# A minibinder for NADH-quinone oxidoreductase subunit C

The target is NADH-quinone oxidoreductase subunit C from the TACK group, possibly a single domain of it: MGLLKVEEEVVETLKRTFPEYVVEAKVQREKRVTVVVKRERLVEIARFLRDNLQFDHIASVSGVDYPEKNEFMVVYHVWSIPKKVLVALKTSVPRDNPHLSSLISVWEGVNYFERETWEMFGIIFDGHPNLSRFLLPEDWDRGFPFRKDFKLRTKPE

The starting design is a 65-residue minibinder with three helices: QRRRRRRFTPKSLEKMLERHKKYDDGDEVDESFDRLFSKFPTLEEFRKYMREVRKAFRKFLKNQQ

Co-folded model of the target and the binder:
Amino acid sequence: MGLLKVEEEVVETLKRTFPEYVVEAKVQREKRVTVVVKRERLVEIARFLRDNLQFDHIASVSGVDYPEKNEFMVVYHVWSIPKKVLVALKTSVPRDNPHLSSLISVWEGVNYFERETWEMFGIIFDGHPNLSRFLLPEDWDRGFPFRKDFKLRTKPE
Amino acid sequence: QRRRRRRFTPKSLEKMLERHKKYDDGDEVDESFDRLFSKFPTLEEFRKYMREVRKAFRKFLKNQQ
């Protein structure tokens, strides 16, 4: 066994700890890890990243719309100060039943990010304490702006 | 040394939204994030910038109603 780089150790530890639920884990580039997980263990895997691997700092939550697959992907970017490594933690949800557990219990900083993702895509974060609008107007009725079928107005009234 | 700043004009915000819709996979989200994140020496400066983007984007969305 040779000495592993920090990001390689993260990947190998995740694969060993959650073999049935880590769909993919790889070093995407120097100091950048990508992990795709089944949503059923999302909270447990996120907590492991925080508690055991020192990923204490949420930087973003985002989504990707895959209408051809009938899915959304949710992406959490999490930073470790001591490791200087960024993890992209990803999971898919069905587009027609777009639920996953909120990660608010793991990183309090996801609060506004998960609200934003809900507003833009309609992805529902179960257990979020206040999944309400703050970007879109209260009377917004035009659907979800980050979905691929959304169209910007070209002639304002 | 000066860092580049994005303009928050309606056209630039429209481009940001349209770019987000073009993502073919999660790797493109990561690449876009990685490029932006790398421009900031600290997480705090990145977060401050993103709050400004969010404020501008909120105004843009109001005008799209």
């Amino acid at each position: 066994m040779g000495l592993l780089k920090v990001e390689e150790e993260v990947v190998e530890t995740l694969k060993r700890t959650f073999p049935e639920y880590v769909v993919e884990a790889k070093v995407q580039r120097e100091k950048r890890v990508t992990v795709v997980v089944k949503r059923e263990r999302l909270v447990e895997i996120a907590r492991f990243l925080r508690d055991n691997l020192q990923f204490d700092h949420i930087a973003s939550v985002s989504g990707v719309d895959y209408p051809e697959k009938n899915e959304f992907m949710v992406v959490y970017h999490v930073w470790s100060i001591p490791k200087k490594v960024l993890v992209a933690l990803k999971t898919s949800v069905p587009r027609d039943n777009p639920h996953l557990s909120s990660l608010i219990s793991v990183w309090e900083g996801v609060n506004y990010f998960e609200r934003e993702t809900w507003e833009m895509f309609g992805i529902i974060f179960d257990g979020h304490p206040n999944l309400s609008r703050f970007l879109l107007p209260e009377d917004w009725d035009r659907g979800f702006p980050f979905r691929k079928d959304f169209k910007l107005r070209t002639k304002p009234e | 040394q000066r860092r580049r700043r994005r303009r928050f004009t309606p056209k630039s915000l429209e481009k940001m939204l349209e770019r987000h819709k073009k993502y073919d996979d999660g790797d493109e989200v990561d690449e876009s994030f990685d490029r932006l994140f790398s421009k900031f020496p600290t997480l705090e400066e990145f977060r401050k910038y993103m709050r400004e983007v969010r404020k501008a984007f909120r105004k843009f969305l109001k005008n799209q109603q």

The site spans a β-sheet, a helical patch around the target's Phe113 and Glu116, and a long loop from its Phe134 to Arg153. Binder helix 2 lies on the sheet beside the target's Arg29, Arg32 and Lys90. Helix 3 runs from the sheet past the helical patch to the loop, which helix 1 also touches. Nothing here is measured experimentally: all structures and binding effects are computational predictions.

Every mutation is in the binder, and each variant is compared with the current lead, initially the starting design.

## The outer helices

Should Q64E be adopted, the target is predicted to be held more weakly. Binder Glu64 keeps the glutamine's contacts with the target's Trp140, Leu152 and Arg153, and adds a salt bridge to Arg142. The contacts do not explain the decline, though desolvating a charge may cost more than the bridge returns. Gln64 stays.

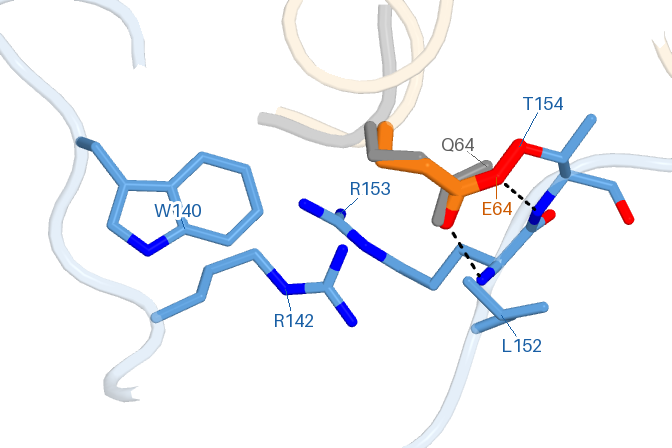
Q64E near the target's Trp140, Arg142, Leu152 and Arg153, with the old side chain gray, the new one orange and target residues blue. These views use one predicted model apiece and draw its polar contacts as dashes; the description keeps to bonds found in a majority of the models.

The thing to know about E14K with L43I is that the pair leaves the predicted interaction about the same. Binder residue 14 rests against the target's Leu152 with either charge. Binder Ile43 keeps the target's His57 and Ala59 and also reaches Trp79, without evident benefit. Neither mutation is kept.

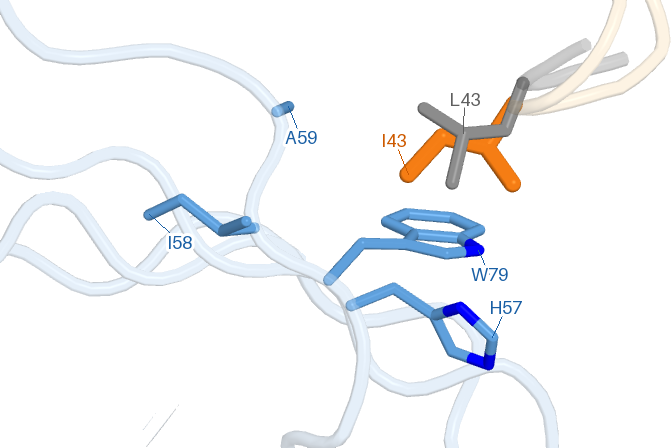
L43I beside the target's His57, Ile58, Ala59 and Trp79.

## Helix 2 and the loop before it

Our model suggests that D24G with D34E enhances recognition of the target. Binder residue 24 only grazes the target's Tyr66 and Lys148, before and after. The longer Glu34 keeps the salt bridge to the target's Arg29 and still lies against Arg32, though it no longer bridges to it. Glycine may relax the loop, or glutamate may suit the helix better than aspartate, but their effects cannot be separated. This variant becomes the current lead.

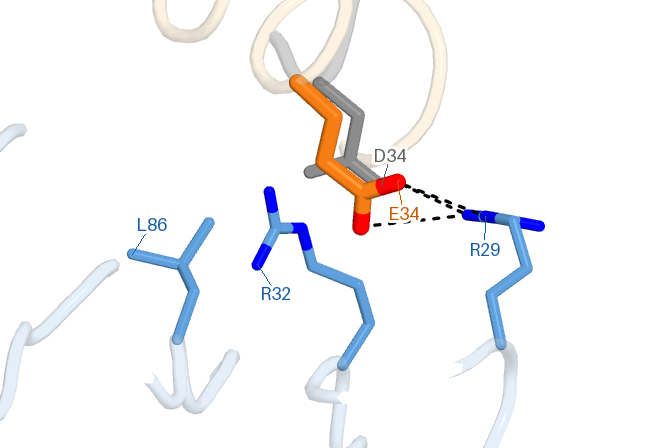
D34E with the target's Arg29, Arg32 and Leu86.

Should D25P and E34P be adopted, the target is expected to be held far more weakly. Binder Pro25 settles against the target's Tyr66, but Pro34 gives up the Arg29 salt bridge. Hydrogen bonds also vanish from binder Gly26 to the target's Tyr66 and Lys90, and from binder Asp30 to His77. Proline lacks the amide hydrogen a helix needs, so distortion of helix 2 is plausible. Both mutations are dropped.

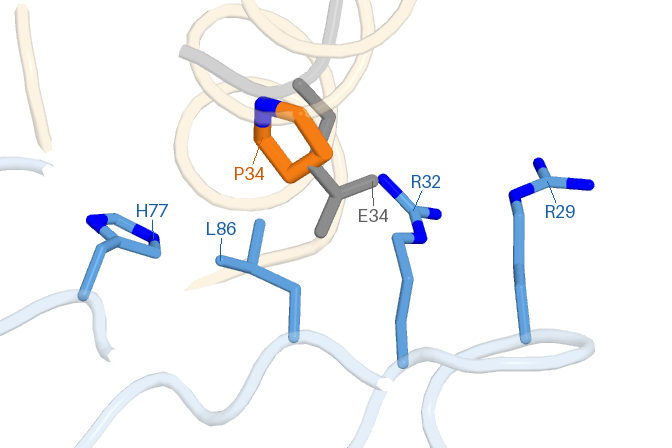
E34P among the target's Arg29, Arg32, His77 and Leu86.

The thing to know about V29T is that it weakens the predicted interaction. Binder Val29 sits against the target's Val64, whereas threonine only brushes Ser62 and Val64. The shapes are similar, so trading a methyl for a hydroxyl probably spoils a nonpolar contact. Val29 stays.

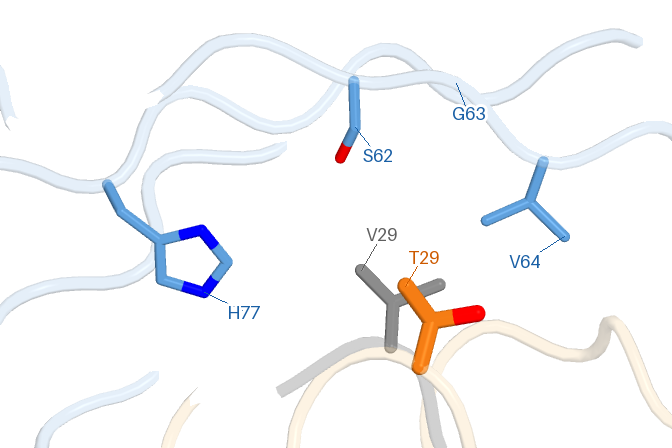
V29T facing the target's Ser62, Gly63, Val64 and His77.

## The start of helix 3

Our model suggests that L43F improves recognition of the target. Binder Leu43 touches the target's His57 and Ala59, and phenylalanine extends this to Ile58 and Trp79. Isoleucine also reached Trp79, so that contact alone is an unlikely cause, and the larger side chain may simply fill the space better. Phe43 joins the current lead.

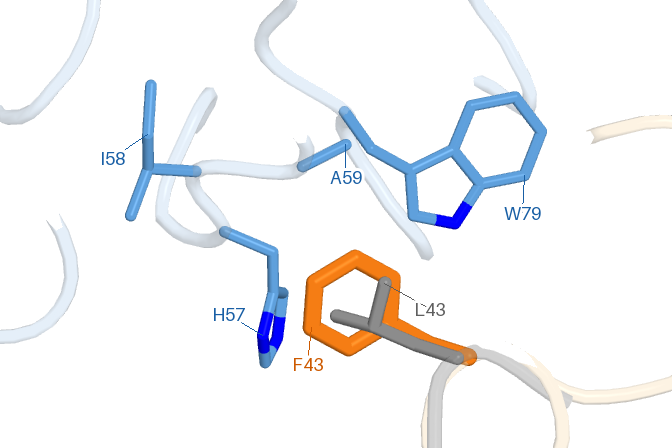
L43F against the target's His57, Ile58, Ala59 and Trp79.

Should F43M be adopted, the target is predicted to be held about equally tightly. Methionine keeps the target's Ala59 and Trp79 but leaves His57 and Ile58, while binder Asp30 and Glu34 gain salt bridges to Arg32. A long nonpolar side chain apparently serves here without a ring. The current lead keeps Phe43.

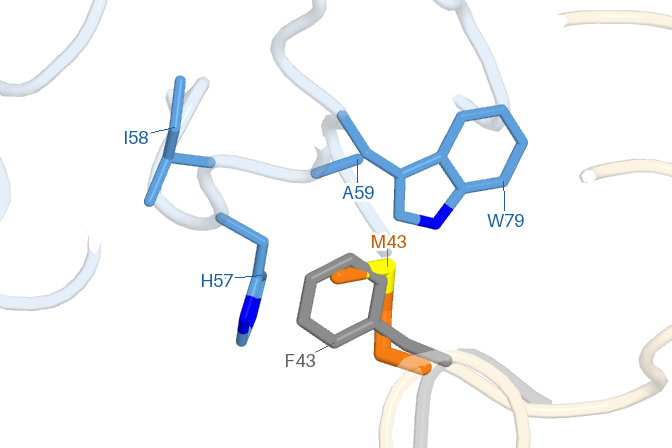
F43M with the target's His57, Ile58, Ala59 and Trp79.

## Across the target's loop and sheet

The thing to know about Y23M with R58V is that the pair greatly weakens the modelled interaction. Binder residue 23 keeps its backbone hydrogen bond to the target's Lys148. Binder Val58 still touches the target's Leu135 but cannot make arginine's hydrogen bond to the Phe134 backbone. That loss may contribute, as may removing the tyrosine ring. Neither is carried forward.

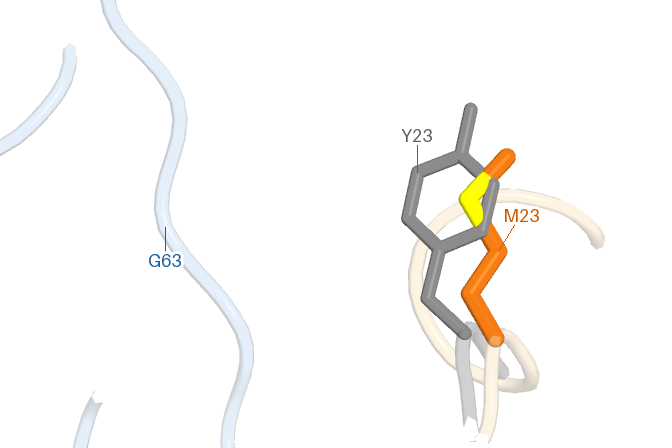
Y23M shown with the target's Gly63.

Our model suggests that L17V with H20Y hinders recognition of the target. Binder residue 17 still meets the target's Phe146 and Leu152, and residue 20 still meets Phe146, so these contacts offer no explanation. Nearby, binder Lys21 slips away from the target's Arg147 and Phe150, perhaps because helix 1 sits differently. The current lead is unchanged.

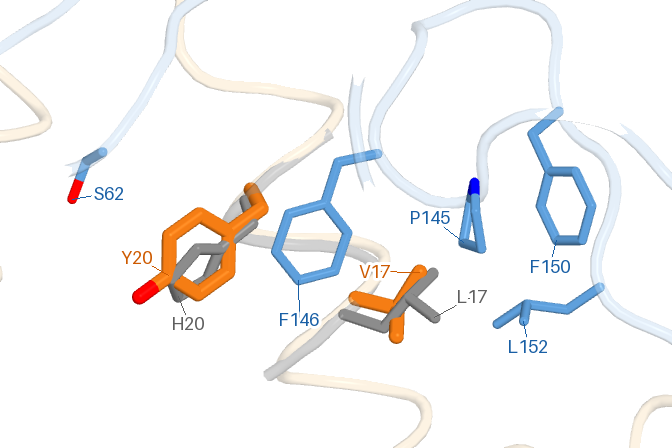
L17V and H20Y near the target's Pro145, Phe146, Phe150 and Leu152.

Should F33Y and F43Y be adopted, the predicted hold on the target becomes far weaker. Binder Tyr33 keeps the target's Ala59, Ser60, His77 and Leu86. Tyr43 hydrogen-bonds to the target's Ile58 backbone but loses Trp79. Burying hydroxyls against this sheet may be costly, though either ring could be responsible. Both phenylalanines stay.

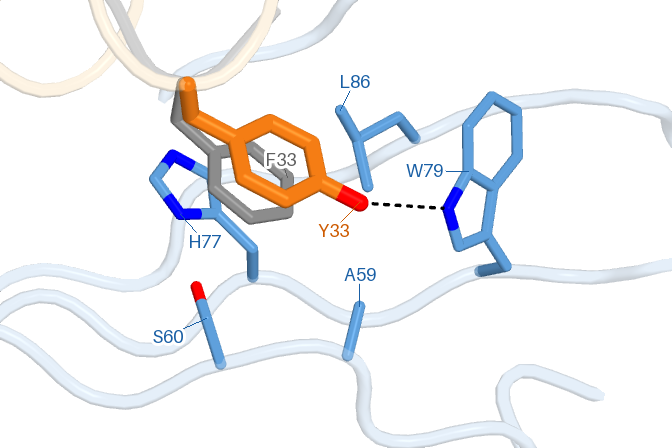
F33Y among the target's Ala59, Ser60, His77, Trp79 and Leu86.

The thing to know about R54E with Q65M is that the pair sharply weakens the computed interaction. Binder Arg54 forms a salt bridge with the target's Glu116 and touches Phe134; glutamate loses both and touches only Leu135. Binder Met65 stays by the target's Pro137 and Trp140 but loses the hydrogen bond to Asp139. Repulsion from Glu116 is a plausible cause, though it is not isolated. Both mutations are set aside.

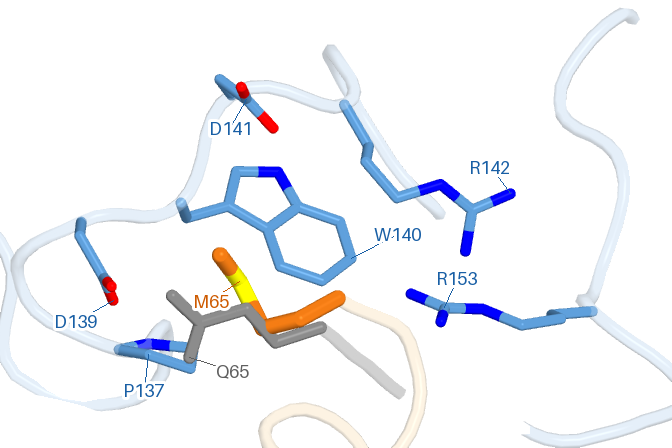
Q65M beside the target's Pro137, Asp139, Trp140 and Arg153.

## Helix 2 at the target's arginines

Our model suggests that E34K severely hinders recognition of the target. Binder Lys34 trades the salt bridge with the target's Arg29 for a hydrogen bond to Gln28 and contact with Leu86. A positive charge beside Arg29 and Arg32 is probably unwelcome. Glu34 stays.

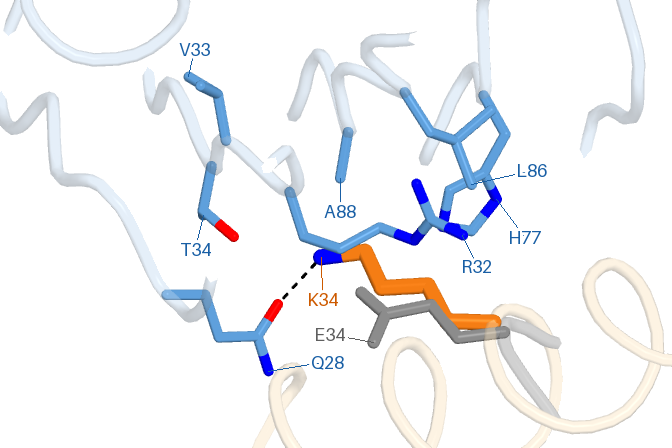
E34K near the target's Gln28, Arg32, His77 and Leu86.

Should E34W and F57M be adopted, the target is expected to be held more weakly. Binder Trp34 spreads over the target's Lys31, Arg32, Trp79 and Leu86 but forfeits the Arg29 salt bridge. Binder Met57 has no stable contact, where phenylalanine met the target's Met120 and Phe146. Either loss could outweigh the added surface, and neither mutation is kept.

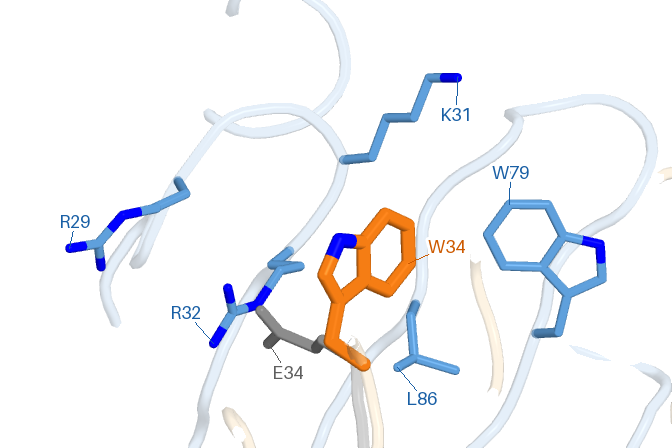
E34W against the target's Arg29, Lys31, Arg32, Trp79 and Leu86.

## The helical patch and the long loop

The thing to know about K21Q with R54W is that the pair strengthens the predicted interaction. Binder Gln21 keeps lysine's hydrogen bond to the target's Phe150 backbone and adds another to the Arg147 backbone, while removing a positive charge beside Arg147 and Lys148. Binder Trp54 replaces the Glu116 salt bridge with a hydrogen bond and extends its contacts to the target's Tyr112, Phe113 and Leu135. The indole seems suited to an aromatic patch containing an acid, but either mutation could supply the gain. Both enter the current lead.

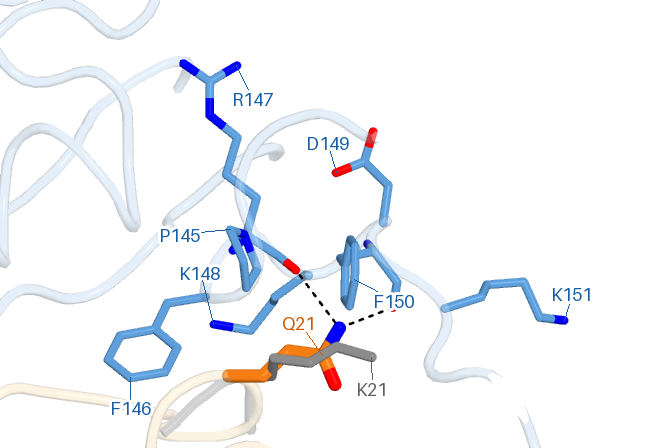
K21Q alongside the target's Phe146, Arg147, Lys148 and Phe150.

Our model suggests that Y23F with L61F has little effect on recognition of the target. Binder residue 23 keeps its backbone bond to the target's Lys148, and its hydroxyl appears dispensable. Binder Phe61 retains the target's Leu136 and exchanges Leu135 for Met120, Trp140 and Pro145, while binder Phe57 loses Met120. The changes may offset one another, and neither is kept.

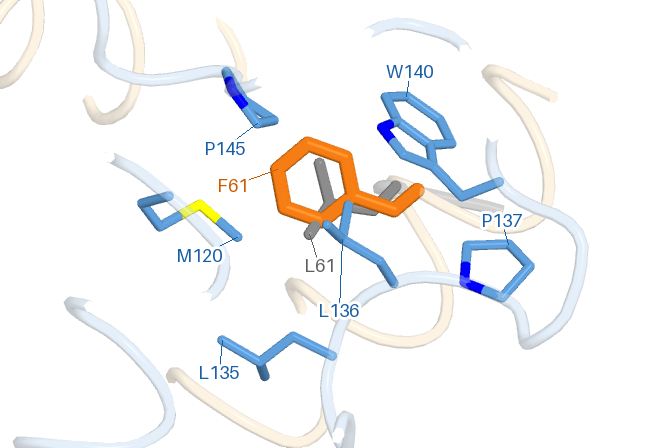
L61F among the target's Met120, Leu135, Leu136, Trp140 and Pro145.

Should H20Q and D25S be adopted, the predicted hold on the target stays about the same. Binder Gln20 touches the target's Phe146 as histidine does, and Ser25, like aspartate, only skims Val64 and Tyr66. Both positions seem to tolerate these polar swaps. The current lead stands.

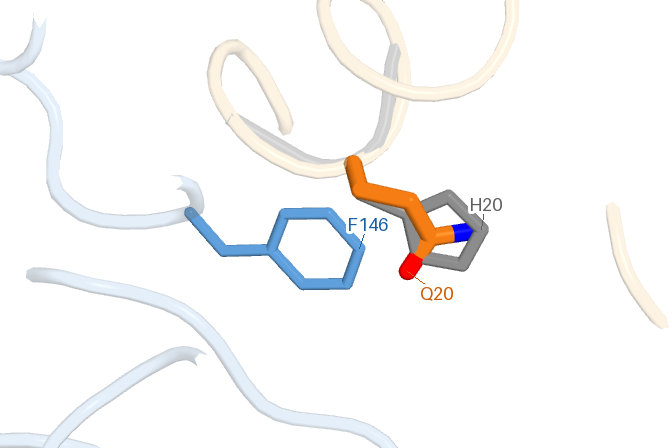
H20Q next to the target's Phe146.

## The whole interface

The best design carries K21Q, D24G, D34E, L43F and R54W. It is predicted to bind far better than the starting design, with a confidently modelled interface.

Its sequence is: QRRRRRRFTPKSLEKMLERHQKYGDGDEVDESFERLFSKFPTFEEFRKYMREVWKAFRKFLKNQQ

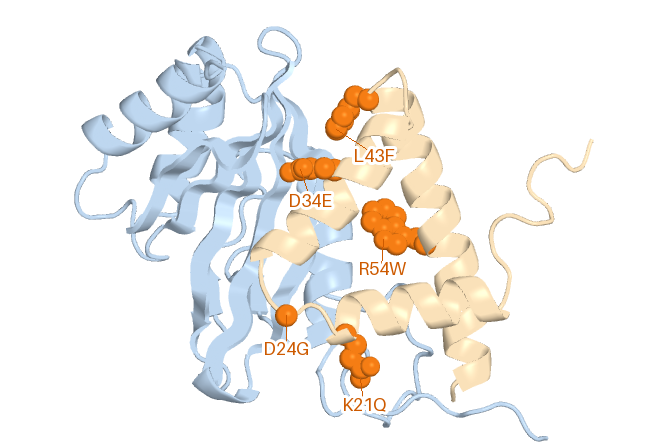
The final complex, with the target pale blue, the binder pale orange and side chains that differ from the start as orange spheres.

On the target's sheet, the predictions favor nonpolar binder side chains: Val29, Phe33, and phenylalanine or methionine at 43 over Ala59. They favor an acid at binder position 34, facing the target's Arg29 and Arg32, while binder Asp27, Asp30 and Glu31 pair with the target's Lys90 or Arg29.

At the helical patch and loop, the favored design has Trp54 against the target's Phe113 and Glu116, and Gln21 bonded to the loop backbone, although these are tested only together. Binder Leu17, Phe57 and Leu61 cover the loop's nonpolar residues, and neutral Gln64 is preferred beside the target's Trp140.

The predictions disfavor Thr29, Lys34 and Glu64 in the binder. Paired mutations also argue, less specifically, against prolines at 25 and 34, tyrosines at 33 and 43, an acid at 54, and giving up Phe57 or Arg58. An added contact or salt bridge does not by itself improve predicted binding.